The target, a flavodoxin-like domain-containing protein from Companilactobacillus: MAKLIIYFSLSGNTKRVAQKIQALTGADIVNLEPKTPYPEGYSNYVPVAQNEFEQQIHPEIKATLPDLNKYDTIYLGYPTWNGRVPMIFYSLFDKYDFSNKTIVPFTTTAGSSVNESMPYVQELAATSKVTDGFRYNNNDTQLKEFIEQLD

The starting design, a 67-residue minibinder: MPLKNLSKKDRKMIRDGIELLKELGLGGLSDAELLKIVFEVADEIVAETDSPPKEYVLSAALRRRVQ

Modelled complex:
């Protein structure tokens, strides 16, 4: 069974980690994007993203996933926003069925543990097997060890 | 640049950044020029981390910018 990486990245940081995982695993990769992009610049995007979180808005998504029946393992990559997954992942799970998949969370956070967001990933993916998550901390050896433990 | 669209907490962080730049020797610049510098540094942090800056991260980055 193939592996799939689904990631959201505002400015490319999470994308770079997703690409490292792709190189280690040979997984297919999907960039999860909102249909309406977040505006550029700190002062422009923060109010939009914060309102989205406060109002529990599930933004419309642009990405079309490949046939999920090809994959048993889904790497789910995100920056931690408001201590949780960004709201775009709720839109993803609204649209697609991840039941019985293995979900492998990875985060690209400044200063937050992956454990902060994990309860929300587990709630979102309640019908999936959610593994321990990984926080990328500029240590490619630890990333490789984490990936190898999953096989 | 509209500070009014930011939360009370974020506005305070940005204003504290302006005051820090003045303390570091840039007090001869206007508040508008100082604000531009603070936002440029915040934008760089977002680009590097996919996330809005925390206060201590912004402060450290501003100190590095002036050195």
């Amino acid at each position: 069974m193939a592996k799939l990486i689904i990631y959201f990245s505002l400015s490319g940081n999470t994308k770079r980690v997703a690409q490292k995982i792709q190189a280690l695993t040979g997984a297919d990769i999907v960039n999860l994007e909102p249909k309406t992009p977040y505006p550029e610049g700190y002062s422009n995007y923060v109010p939009v993203a914060q309102n989205e979180f406060e109002q529990q808005i599930h933004p419309e998504i642009k990405a079309t996933l490949p046939d999920l029946n090809k994959y048993d393992t889904i790497y789910l990559g995100y920056p931690t926003w408001n201590g949780r997954v960004p709201m775009i992942f709720y839109s993803l799970f609204d649209k697609y069925d991840f039941s019985n998949k293995t979900i492998v969370p990875f985060t690209t956070t400044a200063g937050s543990s992956v454990n902060e967001s994990m309860p929300y990933v587990q709630e979102l993916a309640a019908t999936s097997k959610v593994t321990d998550g990984f926080r990328y901390n500029n240590n490619d050896t630890q990333l490789k060890e984490f990936i190898e433990q999953l096989d | 640049m509209p500070l009014k669209n930011l939360s009370k907490k974020d506005r305070k962080m940005i204003r504290d950044g302006i005051e820090l730049l003045k303390e570091l020797g840039l007090g001869g610049l206007s508040d508008a020029e100082l604000l531009k510098i603070v936002f440029e540094v915040a934008d760089e942090i977002v680009a590097e981390t996919d996330s809005p800056p925390k206060e201590y991260v912004l402060s450290a980055a501003l100190r590095r910018r002036v050195q």

The site comprised the target's Ser9–Gly12 loop and the helix beginning at Asn13, a helical patch around Tyr42, Ser43, Val46 and Pro47, and loops at Thr80–Trp81 and Thr109–Ser112. The binder met it mainly with its N-terminal loop, its second helix and the loop after that helix. No affinities were measured for this comparison, and all structures and outcomes are predictions. Each mutant was made from the running best, initially the starting design, and ranked against it.

L6M was predicted to be harmless, but no improvement. In the binder's N-terminal loop, Leu6 lay against target Tyr42, Val46 and Pro47. Methionine kept Tyr42 and exchanged the others for Ser43, while binder Val46 lost its contact with Tyr42. A flexible hydrophobic side chain apparently served about as well as a branched one, and the running best kept leucine.

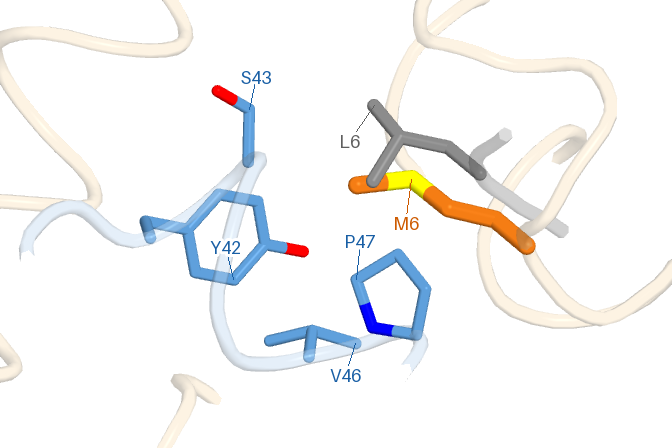
L6M beside target Tyr42, Ser43, Val46 and Pro47, with the old side chain in gray, the new one in orange and target residues in blue. The close-ups each come from a single predicted structure, whose polar contacts are dashed; the text follows the consensus of the predictions, so the two can differ.

With N5G, the modelled interaction got stronger. Asn5, in the same binder loop, had rested on target Pro47, whereas glycine only grazed Pro47 and Gln50. The contacts alone did not explain the gain, though glycine allows backbone angles that other residues find costly and may have let the loop settle more comfortably. N5G was carried forward.

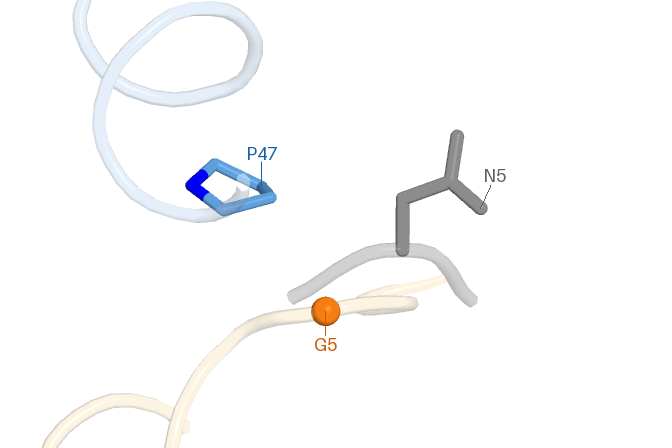
N5G next to target Pro47.

Y56K, in the binder's third helix, left predicted binding about where it was. Tyr56 had only brushed target Gly111, and lysine found no lasting partner. Such a marginal contact probably left little to lose when the ring gave way to a charged chain. The mutation was not kept.

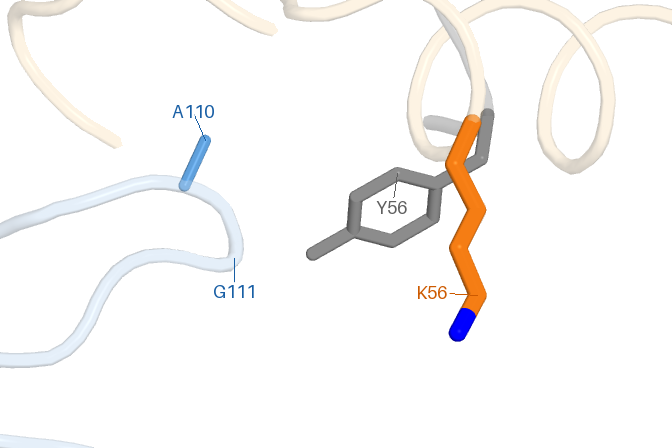
Y56K with target Ala110 and Gly111.

D43F was predicted to be very damaging. From the binder's second helix, Asp43 had hydrogen-bonded to the backbone of target Tyr42. The phenylalanine mutant could not be placed reliably on the target, so it had no new contacts to interpret. A carboxylate can accept a hydrogen bond from a backbone NH and a phenyl ring cannot replace it, which suggested that an anchor had been lost. Asp43 stayed.

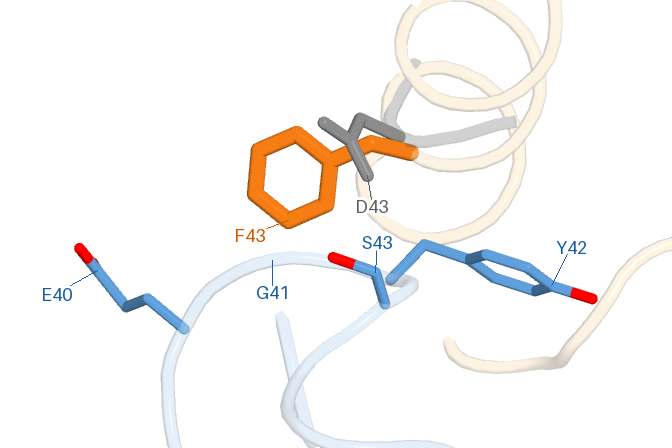
D43F near target Glu40, Gly41, Tyr42 and Ser43.

The D50S mutant was predicted to bind far more weakly. Asp50, in the loop after the binder's second helix, had hydrogen-bonded to target Ser9 and Thr14 and to the backbone from Ser11 through Thr14, while its own backbone bonded to target Trp81. With serine, no trustworthy binding arrangement emerged. In flavodoxins, the corresponding loop typically cradles the phosphate of the flavin cofactor. Aspartate plausibly satisfied a site shaped for an anion, which the shorter, neutral serine could not, and the mutant was dropped.

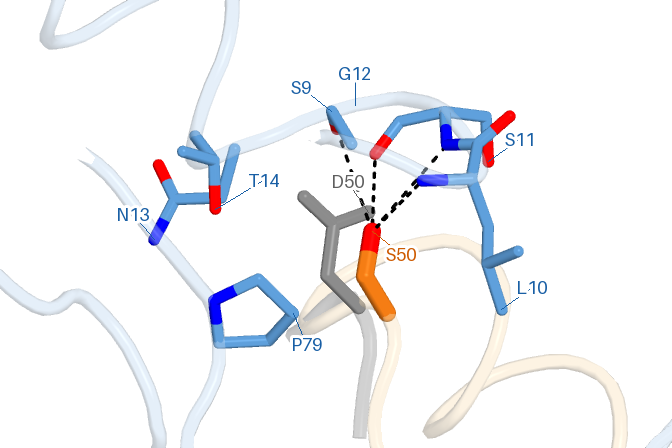
D50S with the target's Ser9–Thr14 segment and Pro79.

E48D was predicted to be tolerated, with no real change. Glu48, near the end of the binder's second helix, had bonded to target Asn13 through its backbone. Aspartate made only glancing contact with Asn13 and Arg16, while binder Ser51 gained a hydrogen bond to target Thr109. The loss and gain may have offset each other, and Glu48 remained.

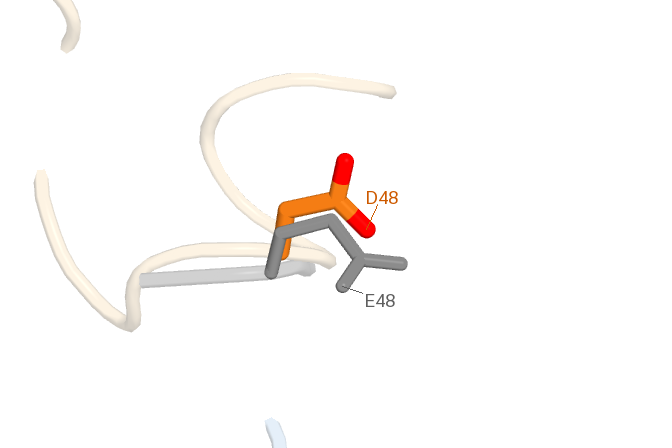
E48D on the binder, with no target residue near enough to be drawn.

A42F weakened the modelled interaction greatly. Both alanine and phenylalanine at this position in the second helix touched target Tyr42, but in the mutant, binder Ile14, Val46 and Pro53 all lost their contact with that tyrosine. The likely reason was crowding: a methyl group left room for several binder residues to gather around the target's ring, and a bulky replacement held them off. Alanine was retained.

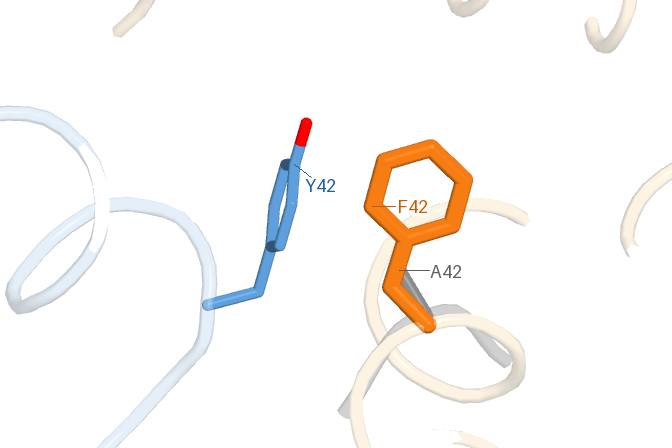
A42F against target Tyr42.

For F39Y, the prediction was essentially neutral. Phe39, also in the binder's second helix, sat against target Tyr42 and Ser43, and tyrosine did the same. The shared aromatic ring seemed to supply what mattered, with no evident role for the added hydroxyl. The running best did not change.

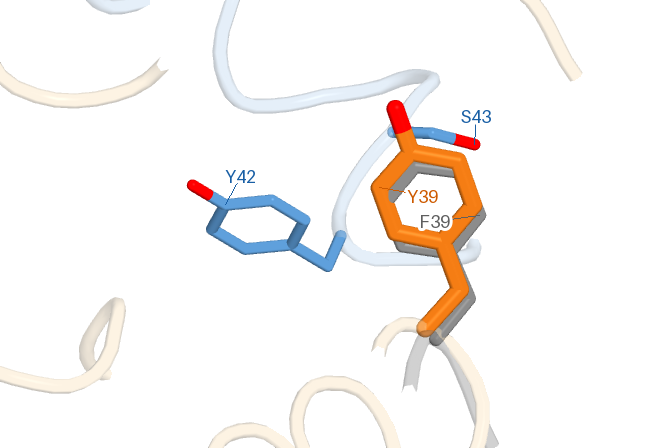
F39Y alongside target Tyr42 and Ser43.

S51A was predicted to be helpful. Ser51, the loop residue after binder Asp50, had skimmed target Tyr45, Pro79, Thr80, Trp81 and Thr109. Alanine settled against Thr109, and binder Thr49 gained both a contact with that residue and a backbone hydrogen bond to target Thr108. Binder Lys54 exchanged its hydrogen bond to target Ser112 for a packing contact. Removing a hydroxyl that lacked a steady partner may have let the whole loop seat better. The running best became N5G+S51A.

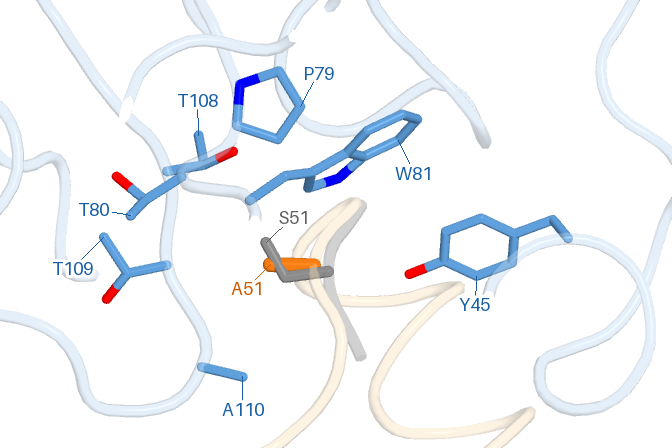
S51A among target Tyr45, Pro79, Thr80, Trp81, Thr108, Thr109 and Ala110.

G5N, which restored the starting residue, was expected to hurt binding. Asparagine again leaned on target Pro47, where glycine had made only faint contact. This agreed with the earlier comparison, now with Ala51 present, and showed that a closer contact need not improve a design. The preference may have lain in the shape of the loop, and Gly5 was kept.

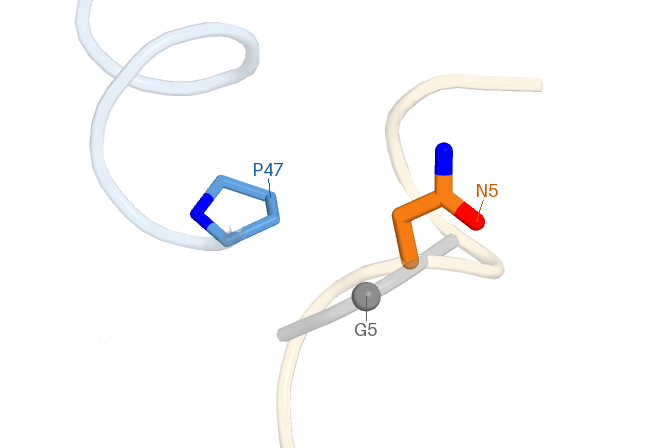
G5N beside target Pro47.

With A51F, the binder was predicted to bind much more weakly. In place of alanine's contact with target Thr109, phenylalanine reached target Val46, Ala49 and Trp81, and its backbone bonded to those of Thr80 and Asn82. Meanwhile, binder Thr49 lost its bond to target Thr108, Pro52 came off target Tyr42, and Lys54 came off target Ser112. The ring apparently made room for itself at the expense of its neighbours, so Ala51 stayed.

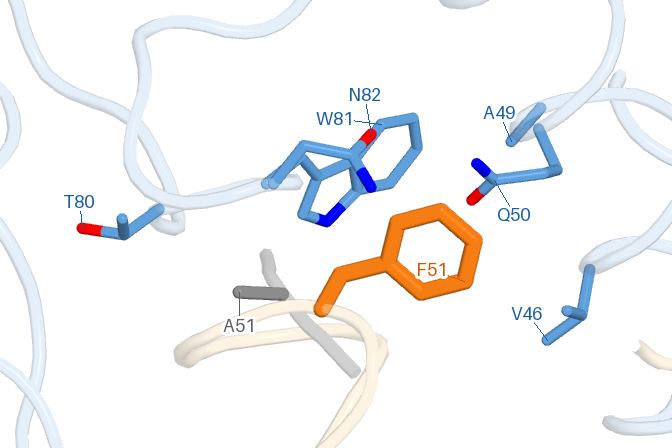
A51F, with the old binder laid onto the new pose, near target Val46, Ala49, Gln50, Thr80, Trp81 and Asn82.

L6F made the modelled interaction much stronger. Phenylalanine kept leucine's contacts with target Tyr42, Val46 and Pro47 and added Ser43. Elsewhere, binder Pro52 picked up target Trp81, and binder Ile14 lost Tyr42. Leucine and methionine had each covered part of this helical patch, whereas the broad, rigid ring spanned it, a plausible source of the advantage. The running best was now N5G+L6F+S51A.

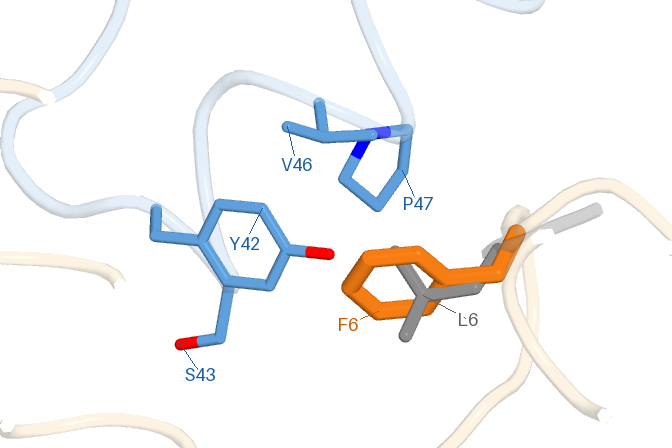
L6F with target Tyr42, Ser43, Val46 and Pro47.

D43M was predicted to be severely harmful. It removed the carboxylate that had bonded to the backbone of target Tyr42, and the mutant's position on the target was too uncertain to describe. Methionine is slimmer and more flexible than phenylalanine, so the similar result pointed toward the missing polar group more than toward ring bulk. It was not carried forward.

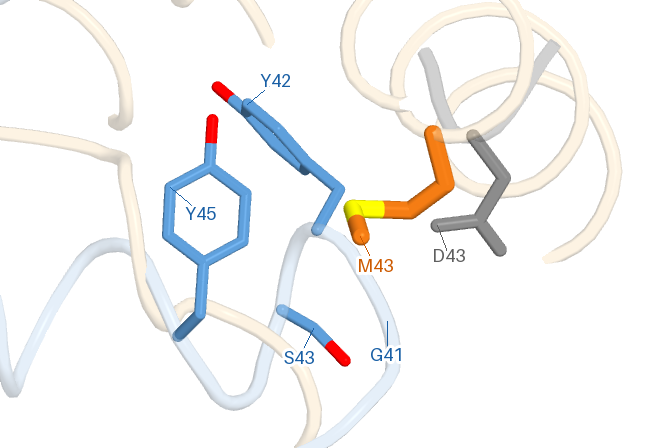
D43M, with the mutant laid onto the earlier design's pose, near target Gly41, Tyr42, Ser43 and Tyr45.

D50Q was expected to hurt a great deal. Glutamine still hydrogen-bonded to target Ser9 and Thr14, but of aspartate's bonds to the target backbone it preserved only the one to Thr14, and the bond to Trp81 disappeared. Binder Thr49 also let go of target Thr108 and Thr109, while Pro52 traded target Trp81 for Val46. A longer, uncharged side chain probably fitted the pocket poorly and displaced the adjoining residues. The mutant was set aside.

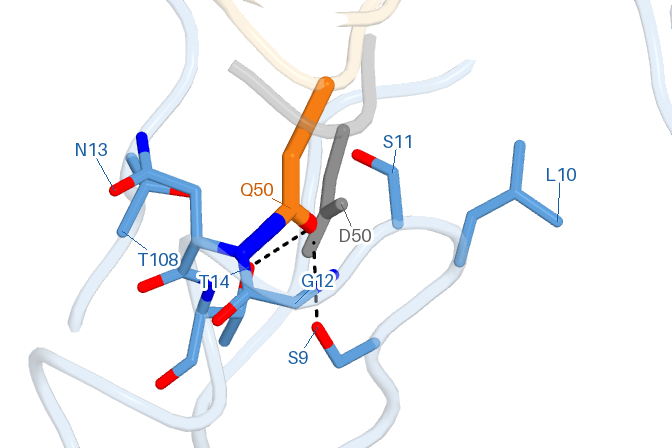
D50Q with the target's Ser9–Thr14 segment and Thr108.

The D50N mutant was predicted to bind more weakly, though the penalty was smaller than for glutamine. Asparagine hydrogen-bonded to target Ser9, Ser11 and Thr14 and to the backbone of Leu10 and Ser11, but lacked aspartate's bonds to Trp81 and to the backbone of Gly12 through Thr14. Binder Val46 gained a backbone bond to target Ser11, and Pro52 left target Trp81 for Tyr45 and Val46. Since asparagine nearly matches aspartate in size, the result suggested that charge mattered as well as shape. Asp50 remained.

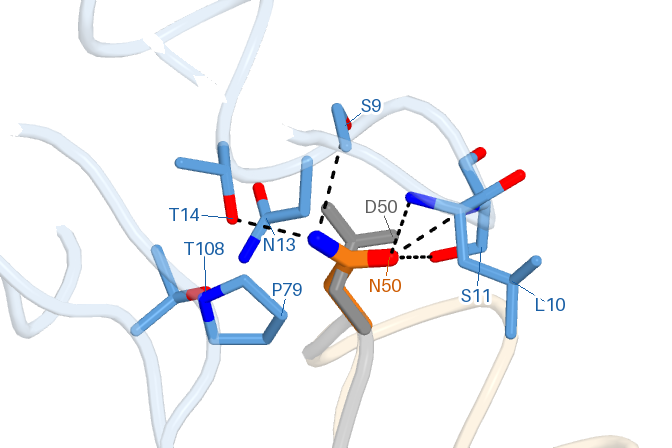
D50N among target Ser9, Leu10, Ser11, Asn13, Thr14, Pro79 and Thr108.

With D43K, the modelled interaction became far weaker. Lysine scarcely reached target Tyr42, whose backbone had been aspartate's partner. Binder Val46 lost Tyr42 too, and Thr49 lost target Thr108 and Ala110, although Pro52 gained target Tyr45 and Val46. Lysine's ammonium group cannot accept a hydrogen bond, so all three replacements were consistent with a need for a compact acceptor here. The running best kept Asp43.

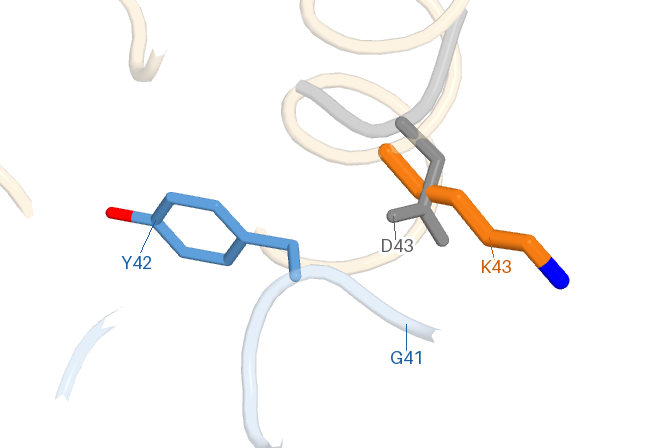
D43K next to target Gly41 and Tyr42.

E48D, now in the N5G+L6F+S51A background, was again predicted to be harmless without helping. This time both glutamate and aspartate made the backbone hydrogen bond to target Asn13. A contact through the main chain would explain why side-chain length made so little difference, and the mutation was not adopted.

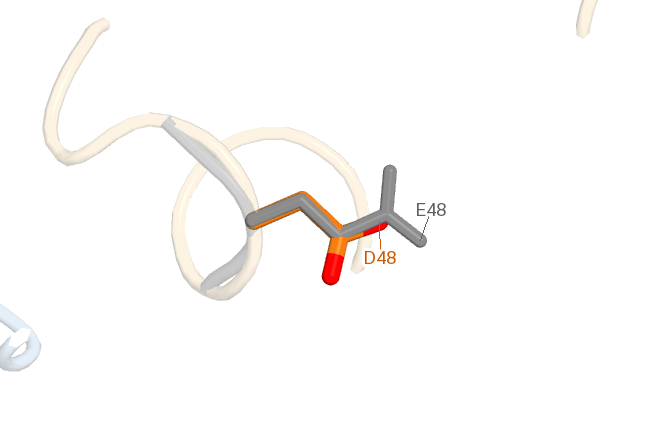
E48D, with no target residue within drawing distance.

The best design overall was N5G+L6F+S51A, which had a confidently modelled interface and was predicted to bind far more tightly than the start. Its sequence: MPLKGFSKKDRKMIRDGIELLKELGLGGLSDAELLKIVFEVADEIVAETDAPPKEYVLSAALRRRVQ

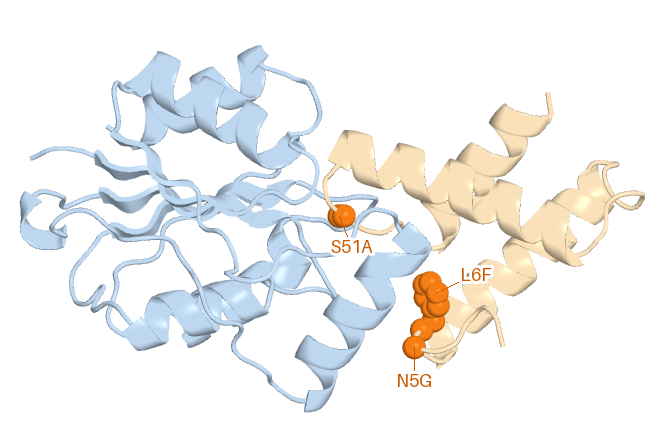
The whole final complex, with the target in pale blue, the binder in pale orange and side chains that differ from the start as orange spheres.

Against this target, the predictions favored two aspartate anchors on the binder: Asp50 in the target's Ser9–Thr14 pocket and Asp43 on the backbone of target Tyr42. Every replacement tried at either position was predicted to be harmful, even asparagine at 50. They also favored hydrophobic cover for the target's Tyr42–Pro47 patch, with phenylalanine at binder position 6, either phenylalanine or tyrosine at 39, and binder Val46, Pro52 and Pro53 gathered around Tyr42.

Small residues were preferred beside those contacts, namely glycine at binder position 5 and alanine at 42 and 51, while positions 48 and 56 tolerated the replacements tried. The predictions argued against giving up either carboxylate, against a hydroxyl at 51, and against a large ring at 42 or 51, where it touched the target but cost other binder residues their contacts.